Editing a minibinder against PaaI

The target is the bacterial phenylacetate-CoA oxygenase subunit PaaI.

Target sequence: MQKELLEYTLRLGDNALILGQRLGEWCGYGPILEQDIALSNIALDQLGQARMLLQYAAKLKGEGFTEDKMAFFRDVYDYHNLLMVELPNGHWGNTLVRQFLFDTFNYFLYTQLLESKDDHIRSVAQKAIKEITYHAQWSAEWVIRLGDGTEESHQKVQDALDDLWQWTGEMFTMDEVETAMLEKGIGADLNLVKDQWHQKVAEILEVATLKKPDDEWMQEGGKQGEHTEYLGYVLAEMQHLPRMHPDVQW

Starting binder: MLLEKIKKKFKKHKKYNEDYEIMIEFIEKKVEKQKKLYGDDEKNNILFQLFLYILYQFVERKLEKYN

Here is the predicted structure of the unmutated complex.
Amino acid sequence: MQKELLEYTLRLGDNALILGQRLGEWCGYGPILEQDIALSNIALDQLGQARMLLQYAAKLKGEGFTEDKMAFFRDVYDYHNLLMVELPNGHWGNTLVRQFLFDTFNYFLYTQLLESKDDHIRSVAQKAIKEITYHAQWSAEWVIRLGDGTEESHQKVQDALDDLWQWTGEMFTMDEVETAMLEKGIGADLNLVKDQWHQKVAEILEVATLKKPDDEWMQEGGKQGEHTEYLGYVLAEMQHLPRMHPDVQW
Amino acid sequence: MLLEKIKKKFKKHKKYNEDYEIMIEFIEKKVEKQKKLYGDDEKNNILFQLFLYILYQFVERKLEKYN
Repeated sequence: MQKELLEYTLRLGDNALILGQRLGEWCGYGPILEQDIALSNIALDQLGQARMLLQYAAKLKGEGFTEDKMAFFRDVYDYHNLLMVELPNGHWGNTLVRQFLFDTFNYFLYTQLLESKDDHIRSVAQKAIKEITYHAQWSAEWVIRLGDGTEESHQKVQDALDDLWQWTGEMFTMDEVETAMLEKGIGADLNLVKDQWHQKVAEILEVATLKKPDDEWMQEGGKQGEHTEYLGYVLAEMQHLPRMHPDVQW
Repeated sequence: MLLEKIKKKFKKHKKYNEDYEIMIEFIEKKVEKQKKLYGDDEKNNILFQLFLYILYQFVERKLEKYN
């Protein structure tokens, strides 16, 4: 079993898992019903995608691992999510900008994964692409509405964009794992994703009347297992919440 | 089962006909999709419990707003 394929699968699955948990914190608290339903839907879509990917990761790992063991019983160093998805949600505008930046990346990533030579990764991409397309469209639309809205909403979204920009560079890092997967026809060419992402982001920010931040020093490490302090809090919360409601019946 | 419990909770809050139908439709679609992907009998699966918890919290928090 190739170690790079396992780690690549975990990168995909851990992004979905950790983002799903972060967005789950908003469920029921959205400012209006439309936004609340949309973020709840995105959270649930991400958890479904995480489950498919972590089932595959567990199969690759073997040794009796399950998707639950992969999701809940790894050390912090064994999670490979982007740093962006573990950050606190902040205010509504901060959450929307993070979704815009991530969902746009995820769209171009999964579009390439539709052509993956790995049958499992391709199958996940085929099942997820309509969901991911909607996520990217929805978040971009709201960035436009808030950016080209009131002076207050514009400034809050501009501030969120400026604060979050340092976390975007990690999305495009072609390290040994990404390079090996690309060479095997399994993973995406993140240099191409980077070009597509920058073009789309620039288009949306112009319509939103927002200024694209300067490309300065970029945070990284999450893909290689080096996280902020926030991941520990996310993991603790994930374990706690399902056990608090054992009487929910299907 | 869970869907019927949710419908009963929303029926107790008679004020919100349009929002009620929107929320029920959302919940029905997500529950149906989850059943197709993972089946009904996965109560011991922790990821499935997290999915259920998110739906439950959505319902409870919305009902609190309509009190």

All structures and binding outcomes here were computed rather than measured.

The first design combined I46F and F58L and was predicted to be roughly affinity-neutral. Binder F46 kept its contacts with target D68 and F72 and also reached P242 and W250, while the smaller L58 stayed against target D36 but lost I37. Gains and losses may have cancelled. The starting binder remained the baseline.

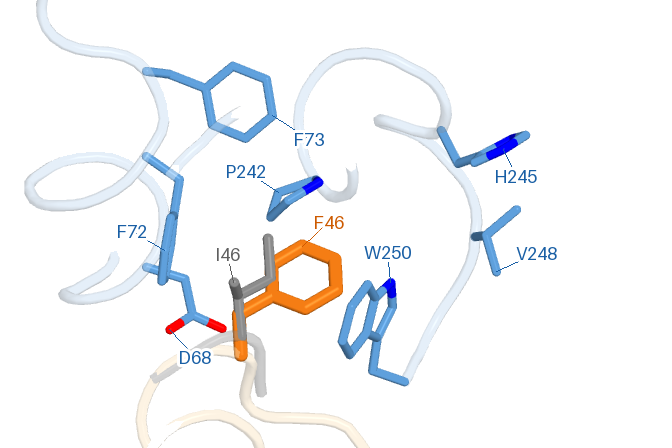
I46F near target D68, F72 and W250, with the old side chain gray, the new one orange and target residues blue. In every panel, a dashed line is a polar contact in that particular model; the text goes by what most predictions agree on, which may be fewer bonds.

With Y38I and Q57I, the modelled interface was far worse than the baseline's. Binder Y38, on helix 2, had rested against target R51 and hydrogen-bonded to the G48 backbone, whereas Q57 only grazed target C27. A short, branched isoleucine may cover the R51 surface poorly, but no reliable bound structure emerged to check that.

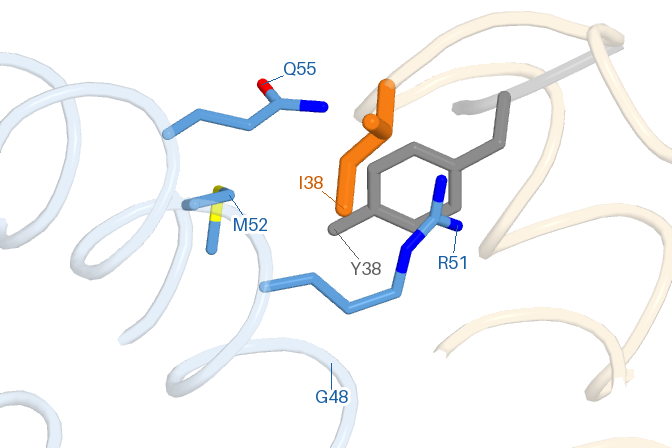
Y38I with target G48, R51, M52 and Q55.

With E42D and L55Q in place, the binder was predicted to underperform the baseline badly. Its loop residue E42 had formed a salt bridge with target R51, and L55 on helix 3 had touched target L44 and W250. The complex could not be modelled with confidence, so a shortened acid and a polar amide in a greasy spot were both suspects.

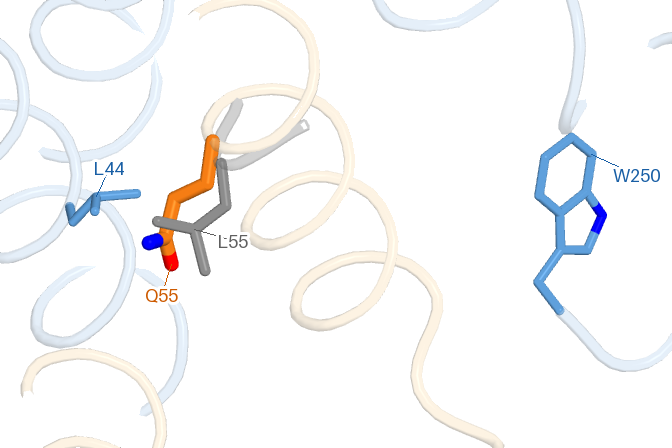
L55Q with target L44 and W250.

L50M plus K62H left an about equally good binder in the prediction, and neither was kept. On helix 3, M50 added target F72 to the existing contact with target L47. Binder H62 traded a salt bridge to target D36 for a hydrogen bond, possibly offsetting the extra packing.

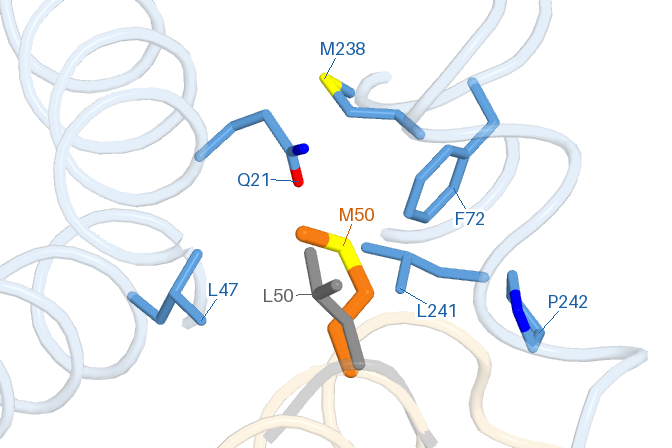
L50M with target L47, F72, M238 and L241.

Following L2V and F58W, the computed complex was less stable. Binder W58 added target C27 and G28 and a hydrogen bond to D36. On helix 1, V2 kept target W250 but lost V248 and a backbone hydrogen bond with Q249. Whichever edit was responsible, extra contacts around the bigger ring did not secure a better design.

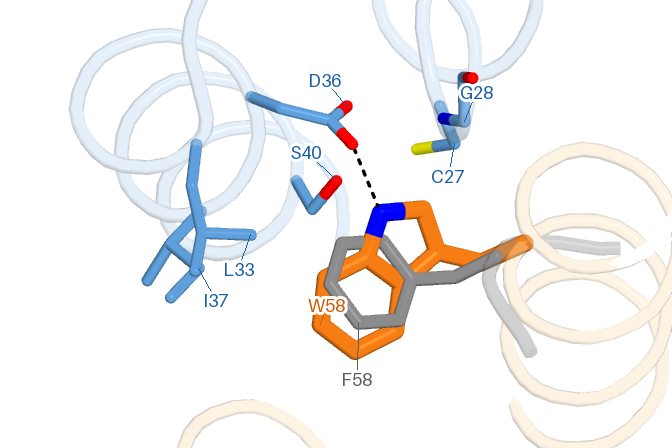
F58W with target C27, G28, D36 and I37.

F26L with F51A looked very damaging to predicted binding. Binder F26 had lain across target I37, S40 and N41, and F51 against L44, all on one target helix. Removing both rings probably stripped hydrophobic surface from the middle of the interface, though there was no trustworthy model of the bound state.

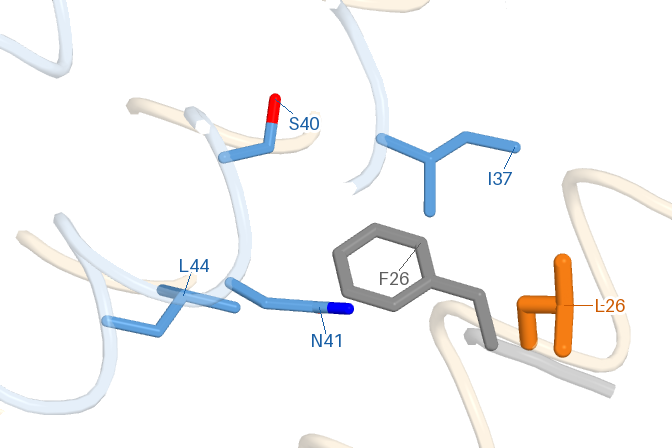
F26L with target I37, S40, N41 and L44.

The combination of K43D, I46M, Q57N and K62R was predicted to be strongly affinity-enhancing. Binder M46, at the start of helix 3, kept its hold on target D68 and F72 and added F73. R62 preserved the salt bridge with target D36 while gaining contacts with G28 and L33 and a hydrogen bond to the G30 backbone, as arginine's broad, multi-donor head allows. Binder D43 made no lasting contact, and N57 only brushed the target. That made M46 and R62 plausible contributors, although neither was isolated. All four edits entered the baseline.

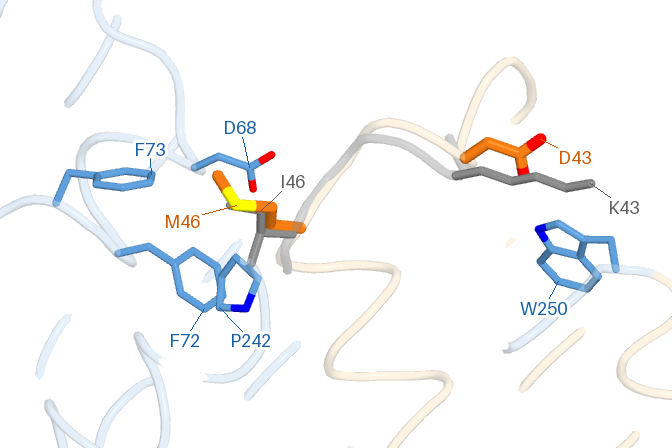
I46M and K43D with target D68, F72 and F73.

For E42T, F51Y, Y53D and F58M together, the modelled interface was worse than the new baseline's. Binder T42 could not keep the salt bridge to target R51, and D53 lost the tyrosine's contact with target L241. Binder Y51 and M58 retained their predecessors' partners. Putting a charge beside a hydrophobic patch was one likely cost.

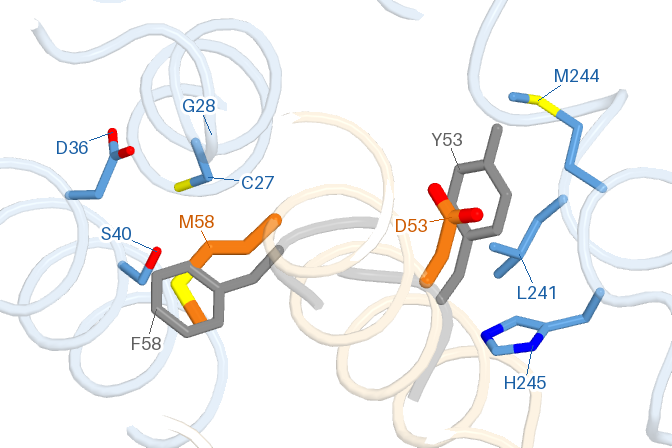
F58M and Y53D with target C27, D36, L241 and M244.

Carrying M23L and N44G, the binder was predicted to fall far short of the baseline. Its L23 kept target L33 and added I37, and position 44 barely reached target D68 either way, so the local contacts did not explain the drop. Glycine may have loosened the binder's loop, since nearby Y38 and E42 both lost their contacts with target R51.

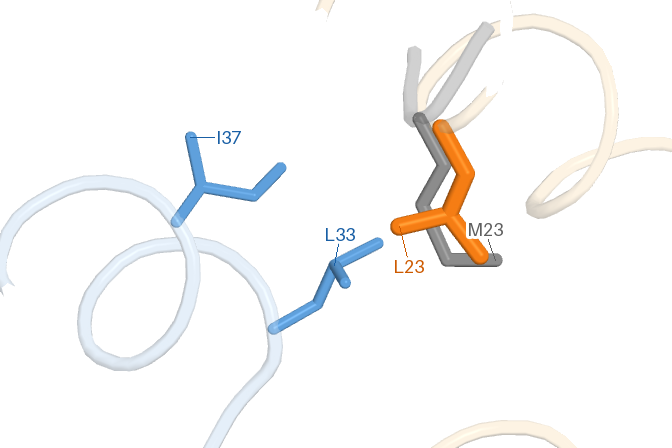
M23L with target L33 and I37.

L2I and L47F gave a stronger predicted binder. Its F47 kept the backbone hydrogen bond to target D68 and the contacts with R51, E67, A71 and F72, and extended to L17, A50 and L54. Binder I2 no longer touched the target consistently, so the likelier explanation was a ring filling a largely hydrophobic pocket better than leucine had. Both edits joined the baseline.

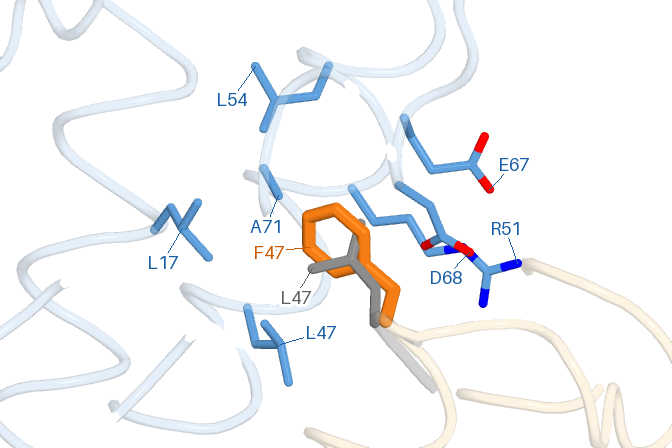
L47F with target L17, R51, L54 and A71.

After Y16K and Y38F, the computed complex was more stable. By then binder Y38 had only target R51 as a steady partner, while F38 lay against G48, R51, M52 and Q55. Dropping the hydroxyl may have let the ring sit more snugly. Target R51 also switched its salt bridge from binder E42 to D41. Position 16 stayed out of contact, though an indirect effect was possible. Both edits were carried forward.

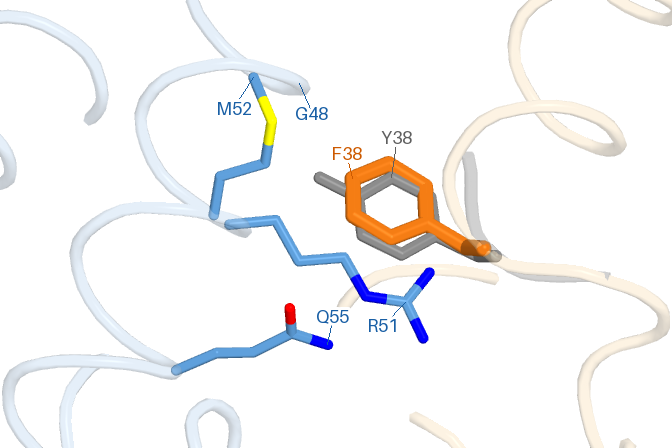
Y38F with target G48, R51, M52 and Q55.

F47E with I54E appeared to hurt predicted binding severely. Binder F47 had filled the pocket around target L17, A50 and L54, and I54 had touched target C27 and L44. No dependable complex was obtained. Burying two carboxylates would be expensive, particularly with target E67 and D68 next to one of them.

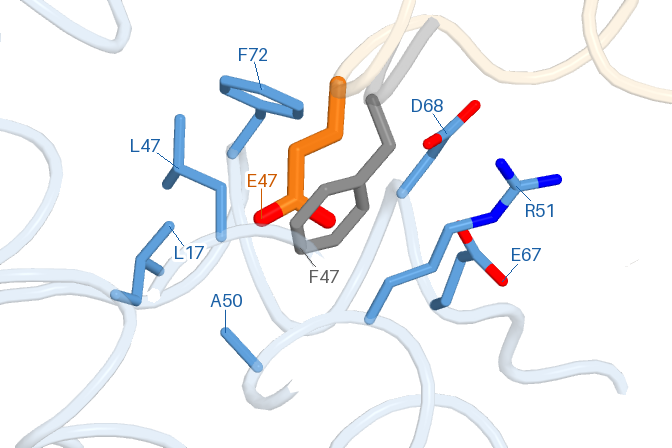
F47E with target L17, A50, E67 and D68.

The set I2M, Q49E, R62Q and K65F was predicted to be affinity-reducing. Binder Q62 kept just a hydrogen bond to target D36, giving up the salt bridge and the G28, G30 and L33 contacts. Binder F65 lost the lysine's contacts with target Y29 and G30. Positions 2 and 49 scarcely engaged the target, so the loss probably came from the end of helix 3.

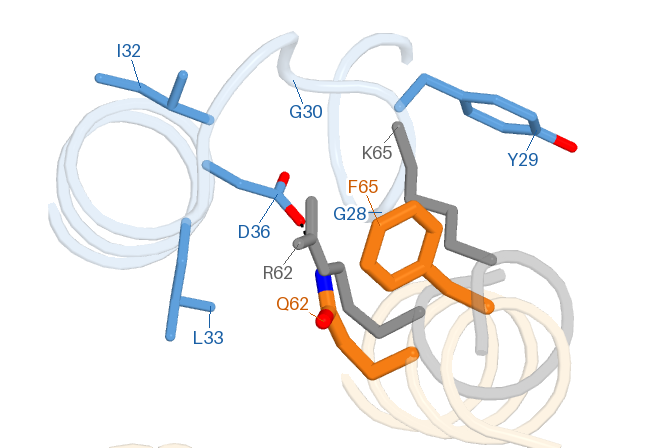
R62Q and K65F with target G28, Y29, G30 and D36.

With I6L and F51M, the modelled interface was worse than the baseline's. Binder L6 lost isoleucine's contact with target W250. Binder M51 still touched target L44, but a flexible chain may have covered it less well than a flat ring.

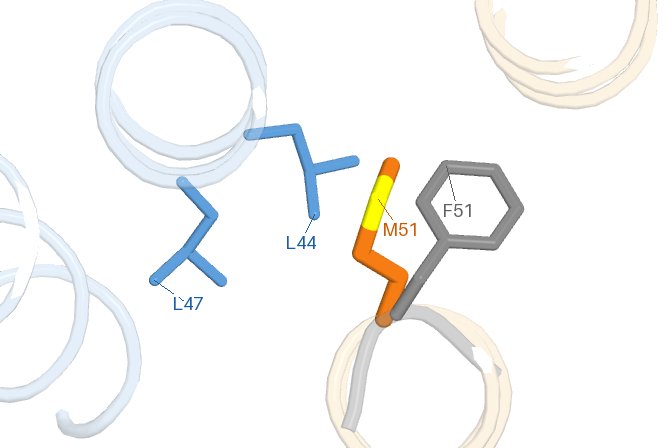
F51M with target L44 and L47.

With Y56A and F58L in place, the binder was predicted to underperform the baseline. Its A56 still touched target W250, with much less surface to offer, and L58 kept target D36 but lost I37 and S40. F58L had also appeared in the roughly neutral first design, so its cost may depend on the accompanying edits.

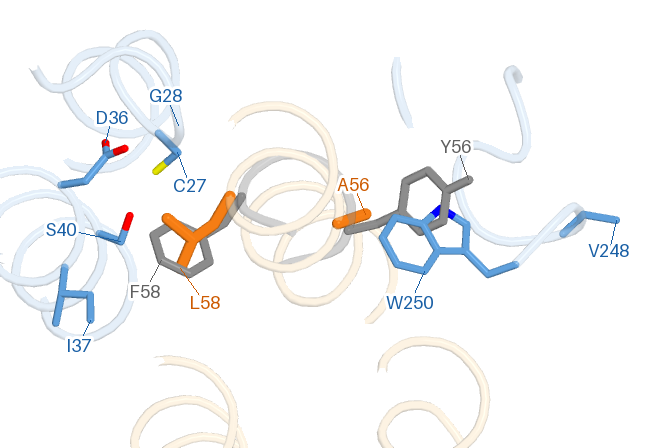
F58L and Y56A with target D36, I37, S40 and W250.

The best design overall carried L2I, Y16K, Y38F, K43D, I46M, L47F, Q57N and K62R. It was predicted to bind far better than the starting binder, with a confidently modelled interface.

Final binder: MILEKIKKKFKKHKKKNEDYEIMIEFIEKKVEKQKKLFGDDEDNNMFFQLFLYILYNFVERRLEKYN

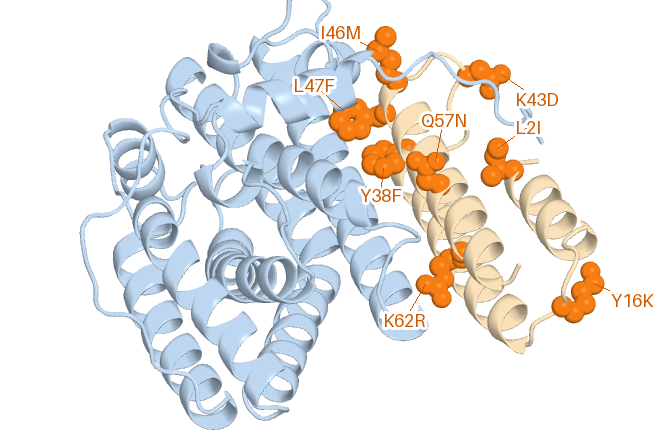
The final complex, with the target pale blue, the binder pale orange and side chains that differ from the start as orange spheres.

Since edits always came in groups, advice on any single position is an inference. The predictions favor a hydrophobic center, with binder F26, F51, I54 and F58 covering the target helix from D36 to L44. They favor phenylalanine at binder 47 for the pocket by target L17 and L54, another at 38 against R51 and M52, and methionine at 46 beside F72 and F73. At the edges, they favor arginine at binder 62 for target D36 and the G30 backbone, lysine at 65 by target Y29, and an acidic loop residue within reach of target R51. Changes to avoid are charged or polar replacements at binder 47, 53, 54 and 55, shrinking the aromatic residues, and possibly glycine at 44.